# Fitting a minibinder to the edge of an aldolase sheet

The binder covered a patch of bacterial 7,8-dihydroneopterin aldolase made up of the enzyme's first beta strand and the helices and loops beside it. All structures and binding effects here were computed rather than measured, and could be mistaken.

Target sequence: MLTIRIKNLRLRTYIGFNDDERRKRQDVVINVRFDYRAEKAADSDDVDYAVNYRTITKKIIAHVEGNNFLLLEKLAAEVLELVMEAEAVRYARVEVDKPHALRFADSVSASLSAER

Starting binder, 93 residues: GEEEETERPASEGAEVPTPILEVENGILTLIVPFITKKGKLFVYRKTAPDSEANALALAKSGLKKVKKKRGEMEEEDFQILKAFLKILIKENQ

In silico complex, binder last:
């Protein structure tokens, strides 16, 4: 099992339901861990079943920066879905932080995981 | 990029014997842990700017280190680490 960590991916998107939140892009910080089975890919002369973290990262960037979101947990769920699209991925965890969403906290975050 | 090796007692029980590849703010970090025959946790760590060429170079550096440390680990563990690092090499060619 090979672990990939995409750490502190800072993107800009619309997140929230307030009028000002819908008019201005805000920073979100995304942390992803996924584990995939690499042993079969290494032993096989066949195939593009290997998981490319750059492809996954590009999908996340395009999706998050190309859309708008009301709920932080929905954003996290959609990112998790993108990561889990790769068949070889057996476990993933996504955390999305909205910095400065609360006056006295560094951030508010939503965290989701999946396995298969 | 920055390169370091650490070694500490494996009193935490079995460590995950798989490489970890992290990417943060355009920096790749390869982390290669294994348990030595003397029961120590050895960790090799190296960083580079994120690119296909540097990811390949990091994976090759990891494989070279694992081969140099082969006698310090169980043969089964060596084969596992070698297989995973070869996958990273293949993915970045």
């Amino acid at each position: 099992m090979l672990t990939i960590r995409i750490k502190n991916l800072r993107l800009r998107t619309y997140i929230g339901f307030n009028d000002d939140e819908r008019r201005k892009r805000q920073d979100v910080v995304i942390n992803v861990r996924f584990d995939y089975r690499a042993e079969k890919a290494a032993d096989s002369d066949d195939v593009d079943y290997a998981v490319n973290y750059r492809t996954i990262t590009k999908k996340i960037i395009a999706h998050v920066e190309g859309n708008n979101f009301l709920l932080l947990e929905k954003l996290a769920a959609e990112v998790l879905e993108l990561v889990m699209e790769a068949e070889a991925v057996r476990y993933a965890r996504v955390e999305v932080d909205k910095p400065h969403a609360l006056r006295f906290a560094d951030s508010v975050s939503a965290s989701l995981s999946a396995e298969r | 990029g920055e390169e370091e090796e650490t070694e500490r007692p494996a009193s935490e029980g079995a460590e995950v014997p798989t490489p970890i590849l992290e990417v943060e703010n355009g920096i790749l970090t390869l982390i290669v842990p294994f348990i030595t025959k003397k029961g120590k946790l050895f960790v090799y760590r190296k960083t580079a700017p994120d690119s296909e060429a540097n990811a390949l170079a990091l994976a090759k550096s990891g494989l070279k280190k694992v081969k140099k440390k082969r006698g310090e680990m169980e043969e089964e563990d060596f084969q596992i680490l070698k297989a995973f690092l070869k996958i990273l090499i293949k993915e970045n060619q």

The binder's second strand, including Ile20 to Glu24, ran alongside target Thr3 to Lys7, joined by backbone hydrogen bonds. Binder Leu28 and Asp50 to Glu52 met target Tyr53 and Arg54, while the binder's second helix lay against target Ala38 and Ala42.

Each design was compared with its parent, the best design up to that point. Below, residues belong to the binder unless marked as the target's.

## The paired strand and its surroundings

With leucine in place of Val16, the binder was predicted to be about on par with the parent. Neither side chain made steady contact with the target from this loop, so the extra carbon probably had nothing to act on. Valine stayed.

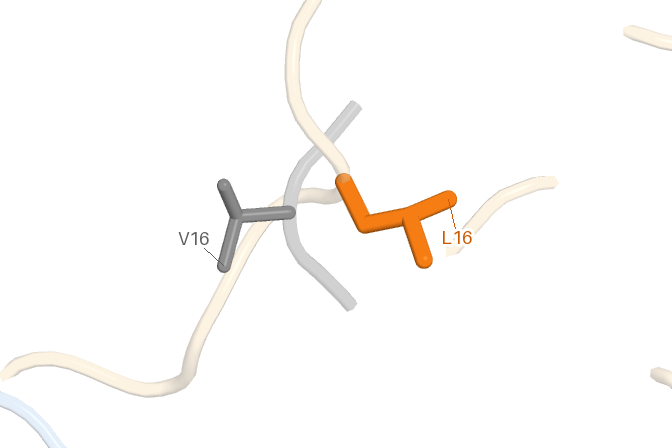
Leucine (orange) in place of Val16 (gray), with no target residue (blue in other close-ups) near enough to be drawn. Throughout, dashed lines are the polar contacts of just the one model drawn; the text goes by what most predictions agree on, which may be fewer bonds.

The design with leucine in place of Glu24 was predicted to underperform the parent by a wide margin. At the end of the paired strand, glutamate had rested against target Lys7, formed a salt bridge with it and hydrogen-bonded to target Asn8. The variant could not be placed reliably on the target, perhaps because leucine cannot serve these polar partners. It was dropped.

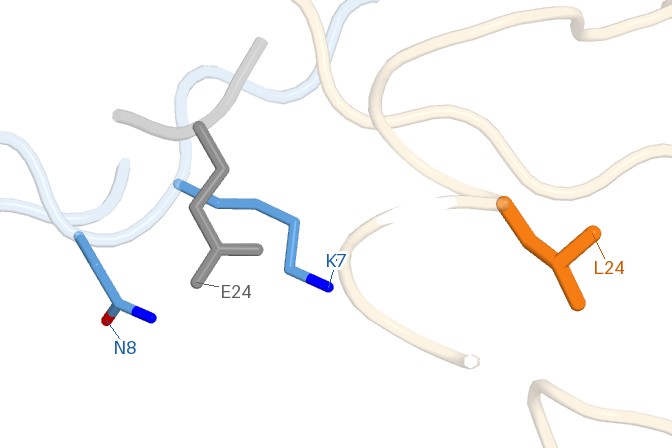
Leucine in place of Glu24, laid onto the parent's pose beside target Lys7 and Asn8.

## Around target Tyr53 and Arg54

With phenylalanine in place of Leu28, the binder's modelled hold on the target loosened. Leucine had reached from the third strand to sit against target Tyr53. The variant's binding position was uncertain, but a larger, rigid ring may have fitted that space poorly despite being hydrophobic too. Leucine was retained.

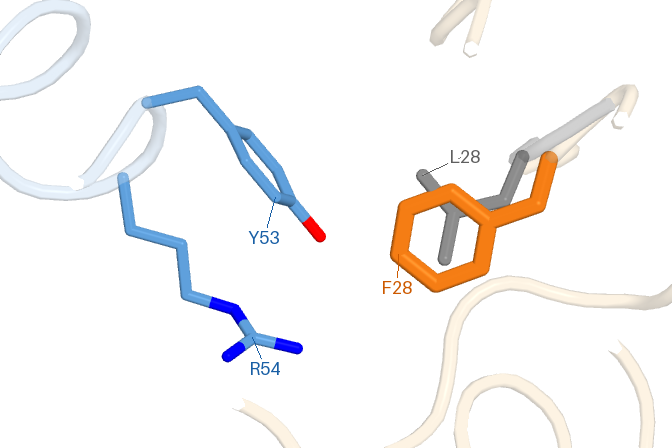
Phenylalanine in place of Leu28, with target Tyr53 and Arg54.

The design with tyrosine in place of Asp50 lost to the parent on predicted affinity. This loop aspartate had made a hydrogen bond to target Tyr53 and a salt bridge with target Arg54. No dependable complex emerged with tyrosine, which is bulky and neutral and presumably could not do both jobs. Aspartate remained.

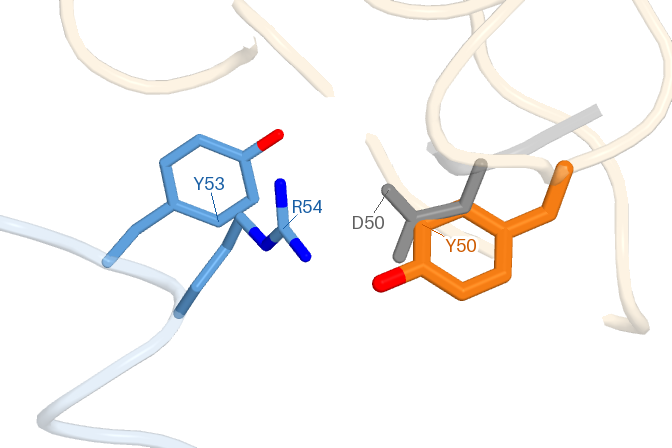
Tyrosine in place of Asp50, with target Tyr53 and Arg54.

## Near the target's amino terminus

For threonine in place of Pro19, binding was expected to rise. Proline, in the loop leading into the paired strand, had only grazed target Leu2 and Thr3. Threonine nestled against that leucine and made a backbone hydrogen bond to target Thr3, while the Glu91 backbone gained a bond to target Asn52. Proline lacks an amide hydrogen and restricts the backbone, so replacing it plausibly let the pairing extend. This design became the parent.

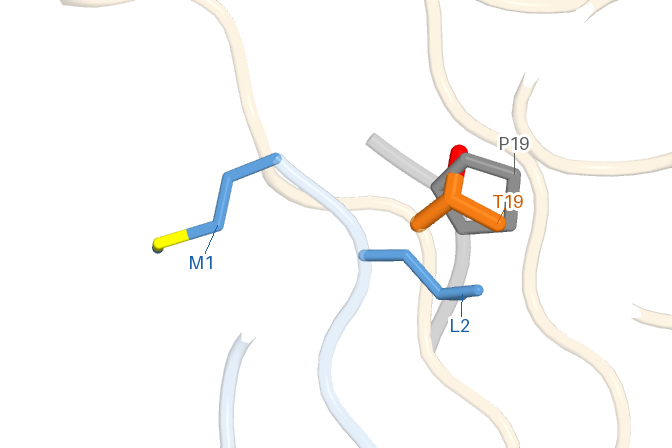
Threonine in place of Pro19, with target Met1 and Leu2.

Glutamine in place of Ile20, together with histidine in place of Leu21, gave a far poorer predicted binder. Ile20 had leaned on target Arg5. Leu21 had touched target Ile4 and Tyr53 while its backbone paired with target Thr3 and Arg5. The variant had no trustworthy placement and was set aside. More polar side chains probably weakened the strand's packing, though neither mutation could be blamed alone.

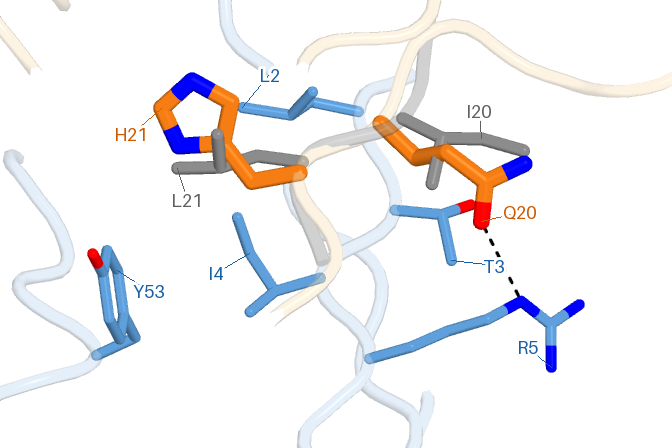
Glutamine and histidine in place of Ile20 and Leu21, with target Leu2 to Arg5 and Tyr53.

The design with asparagine in place of Phe84 was computed to outperform the parent greatly. From the second helix, the ring had contacted target Met1, Leu2 and Ala38. Asparagine kept the leucine contact and hydrogen-bonded to the backbone of target Met1, as Thr18 now did too. A small polar group may have suited this chain end better than a bulky ring. The design became the parent, even though Glu24 lost its salt bridge.

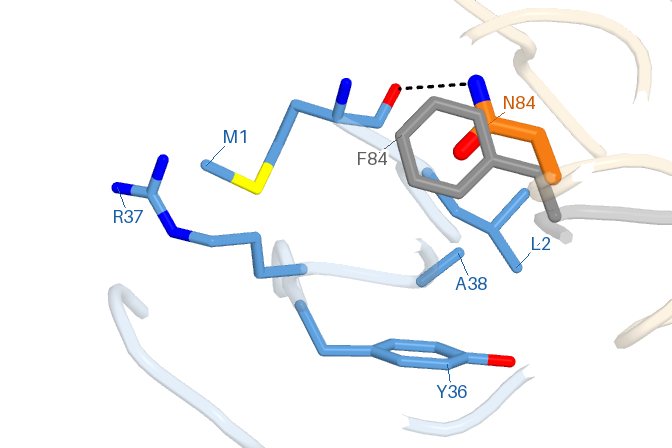
Asparagine in place of Phe84, with target Met1, Leu2 and Tyr36 to Ala38.

## Along the sheet and its neighbouring loops

With lysine in place of Leu28, the predicted grip on the target weakened. Lysine only brushed target Tyr53, and both Val23 and Asp50 lost their contacts with that ring. Taken with the phenylalanine result, this suggested that the site preferred a nonpolar side chain of moderate size. Lysine was not kept.

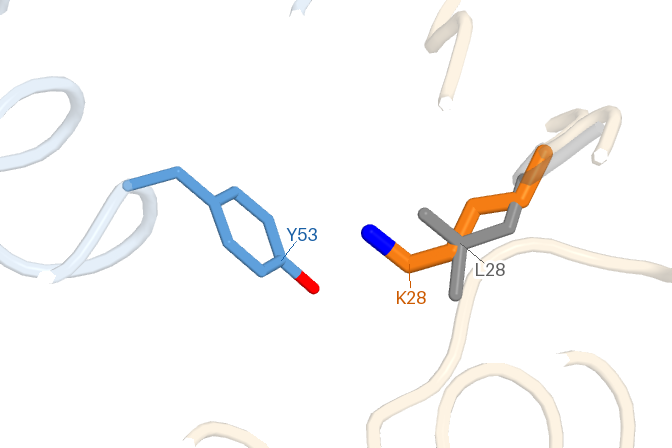
Lysine in place of Leu28, with target Tyr53.

The design with asparagine in place of Glu24 and glutamate in place of Ile80 beat the parent on predicted affinity. Asn24 preserved the contact with target Lys7 and the hydrogen bond to target Asn8, so a negative charge seemed unnecessary there. Position 80, in the second helix, scarcely reached target Met1 before or after.

Elsewhere, Thr18 and Ile20 gained contacts with target Thr3, while Thr18 and Thr19 lost hydrogen bonds to target Met1. These shifts did not clearly explain the gain, and neither mutation could be credited separately. Both were carried forward.

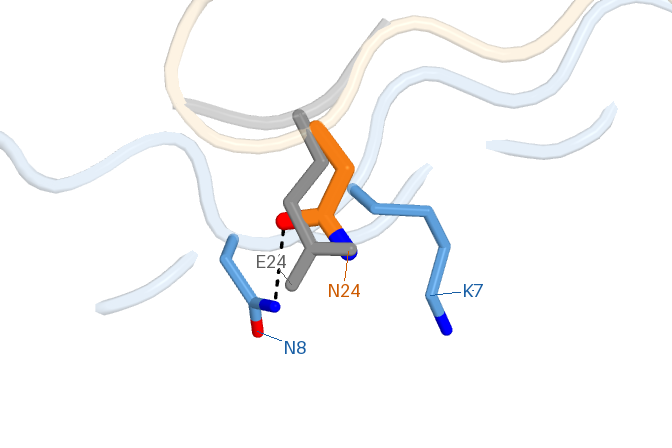
Asparagine in place of Glu24, with target Lys7 and Asn8.

For proline in place of Asp50, binding was expected to fall sharply. Proline made no lasting contact, forfeiting the bonds to target Tyr53 and Arg54. Leu28 also came away from target Tyr53, and Asn24 lost its bond to target Asn8. As with tyrosine, the missing carboxylate was a likely cause, and proline may also have distorted the loop. The parent stood.

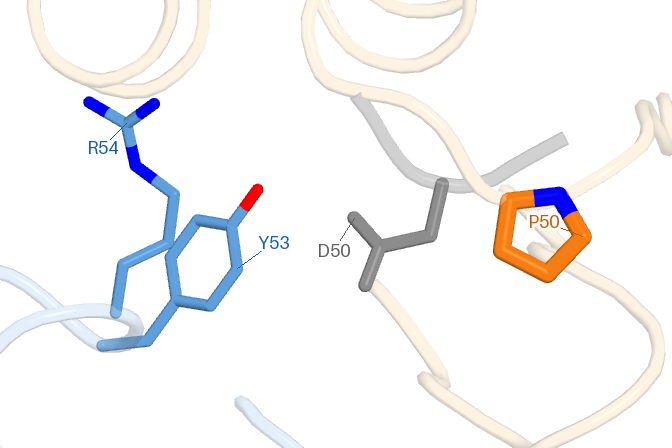
Proline in place of Asp50, with target Tyr53 and Arg54.

Serine in place of Thr18 left predicted binding roughly level with the parent's. Both loop residues carry a hydroxyl, and both hydrogen-bonded to target Thr3, so threonine's methyl group appeared dispensable. Thr19 regained its backbone bond to target Met1 without evident benefit. Thr18 stayed.

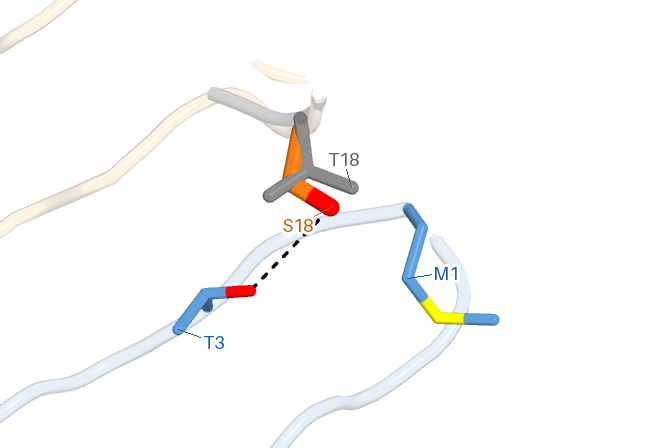
Serine in place of Thr18, with target Met1 and Thr3.

## The second helix and nearby positions

The design with alanine in place of Lys90 and tryptophan in place of Glu91 was predicted to match the parent. Alanine gave up a salt bridge with target Asp45. Glu91 had hydrogen-bonded to target Tyr36 and the backbone of target Val51; tryptophan instead spread across both, along with target Leu2, Ile4, Asn52 and Tyr53. Broader packing may have offset the lost polar bonds, or neither may have mattered much. The pair was not adopted.

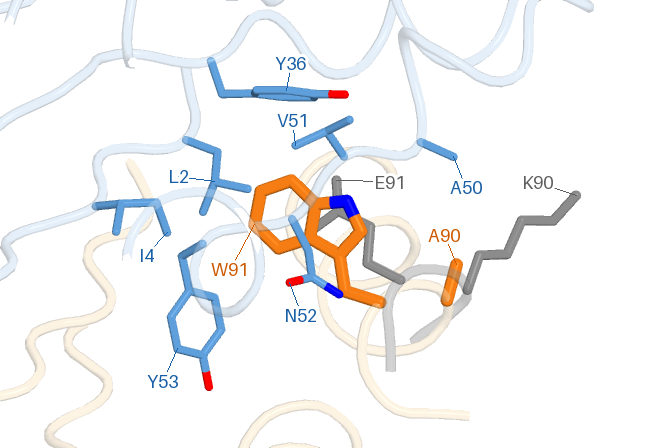
Alanine and tryptophan in place of Lys90 and Glu91, with target Leu2, Ile4, Tyr36 and Ala50 to Tyr53.

With leucine in place of Ile87, the modelled hold was essentially unchanged. Isoleucine had covered target Ala38, Ala41 and Ala42, and leucine additionally reached target Leu2 and Tyr36. Either isomer seemed adequate for this nonpolar patch, and isoleucine remained.

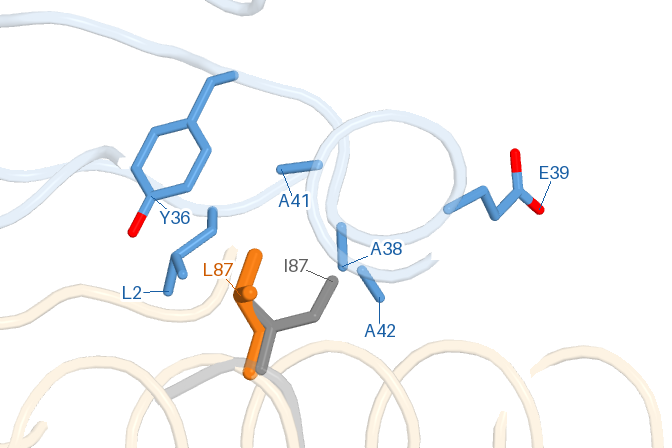
Leucine in place of Ile87, with target Leu2, Tyr36, Ala38, Ala41 and Ala42.

The design with aspartate in place of Thr19 and leucine in place of Ala83 lost heavily on predicted affinity. Aspartate kept the backbone bond to target Thr3 but no longer lay against target Leu2. Leu83 reached target Glu39 and Ala42, where alanine had made no steady contact. Along the strand, Leu21 lost target Ile4 and Glu22 lost its salt bridge with target Arg5. A charge beside a hydrophobic residue, extra bulk on the helix, or both could have been responsible. Neither mutation was kept.

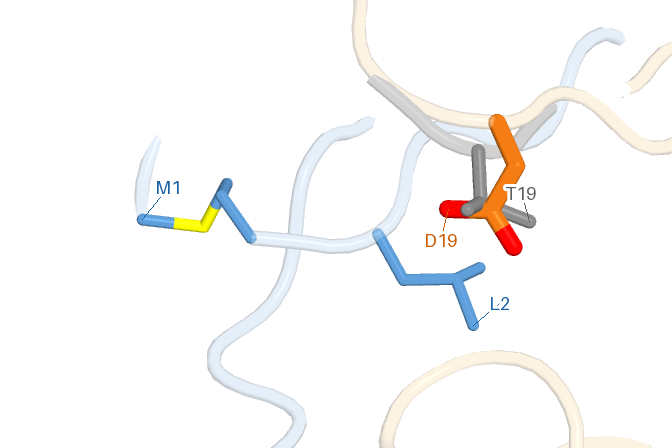
Aspartate in place of Thr19, with target Met1 and Leu2.

For histidine in place of Lys90, binding was expected to hold steady. Histidine, shorter and mostly uncharged, lost the salt bridge with target Asp45 and found no other partner. That bridge therefore seemed to contribute little, as is common when water competes for the charges. Lysine stayed.

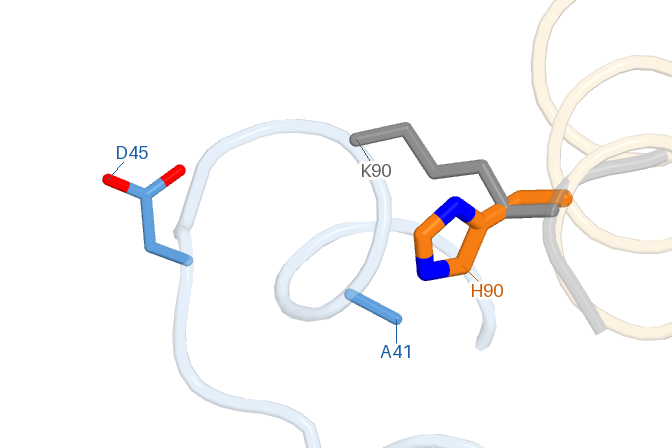
Histidine in place of Lys90, with target Ala41 and Asp45.

## Facing target Ile4 and Ala50 to Arg54

Glutamate in place of Leu21, with aspartate in place of Glu52, made a much weaker binder in the prediction. Leu21 had sat against target Ile4 and Tyr53, and Glu52, in the first helix, against target Arg54. The variant yielded no reliable arrangement and was discarded. Putting a charge into Leu21's hydrophobic setting seemed the likelier cause, although the mutations were not separated.

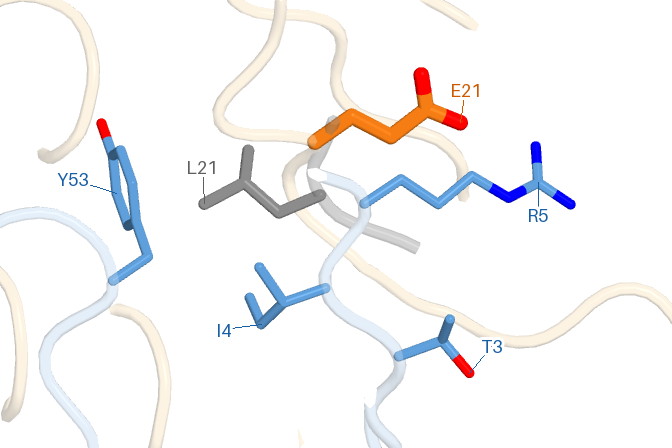
Glutamate in place of Leu21, laid onto the parent's pose beside target Thr3, Ile4, Arg5 and Tyr53.

The design with asparagine in place of Glu91 about equalled the parent in computed binding. The shorter side chain left target Tyr36, kept the bond to target Val51's backbone and touched target Ala50, while its own backbone bonded to target Asn52. This helix position apparently accepted several kinds of contact. Glutamate was retained.

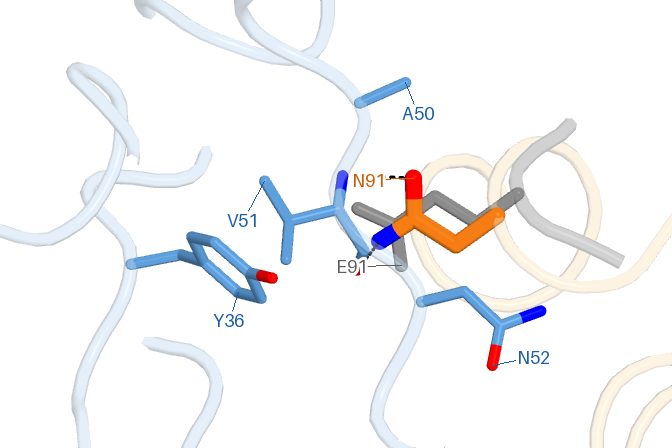
Asparagine in place of Glu91, with target Tyr36, Ala50, Val51 and Asn52.

With isoleucine in place of Glu52, the predicted hold stayed much the same. Both side chains rested against target Arg54, suggesting that this contact relied more on packing than on opposite charges. The parent was kept.

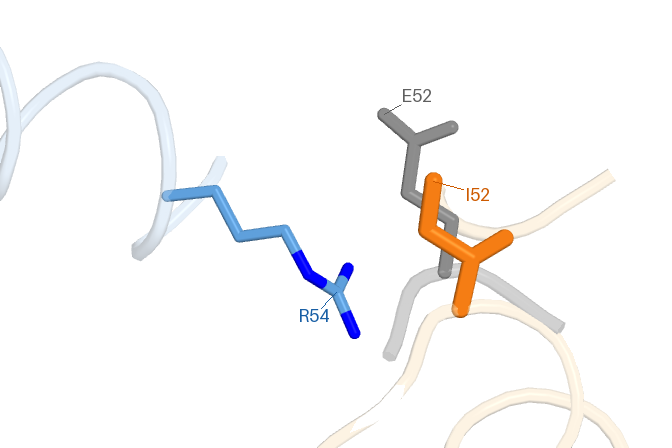
Isoleucine in place of Glu52, with target Arg54.

## The whole interface

The best design carried threonine in place of Pro19, asparagine in place of Glu24, glutamate in place of Ile80 and asparagine in place of Phe84. It was predicted to bind far better than the starting design, with a confidently modelled interface.

Its sequence: GEEEETERPASEGAEVPTTILEVNNGILTLIVPFITKKGKLFVYRKTAPDSEANALALAKSGLKKVKKKRGEMEEEDFQELKANLKILIKENQ

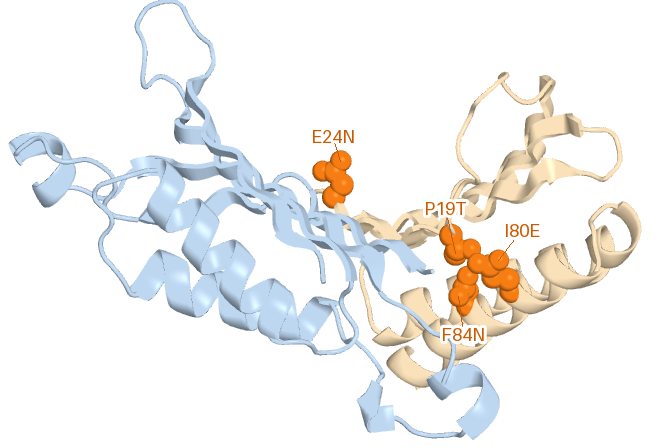
The final complex, with the target pale blue, the binder pale orange and side chains that differ from the start as orange spheres.

The predictions favored a binder that paired its backbone with the target's first strand through positions 19, 21 and 23. Around target Tyr53 they favored moderate-sized hydrophobic side chains, as in Leu21, Val23 and Leu28, with Asp50 linking that tyrosine to target Arg54. At the ends of the pairing they preferred threonine at 19 and a hydrogen-bonding side chain at 24. On the second helix, small, polar asparagine suited position 84, and either isoleucine or leucine served at 87. Positions 16, 18, 52, 90 and 91 tolerated the replacements tried, and added contacts alone did not ensure better predicted binding.

The predictions disfavored proline at 19, leucine at 24, a ring or a positive charge at 28, phenylalanine at 84 and loss of the aspartate at 50. Polar or charged residues at 21 and aspartate at 19 also looked worth avoiding, though that evidence came only from paired mutations.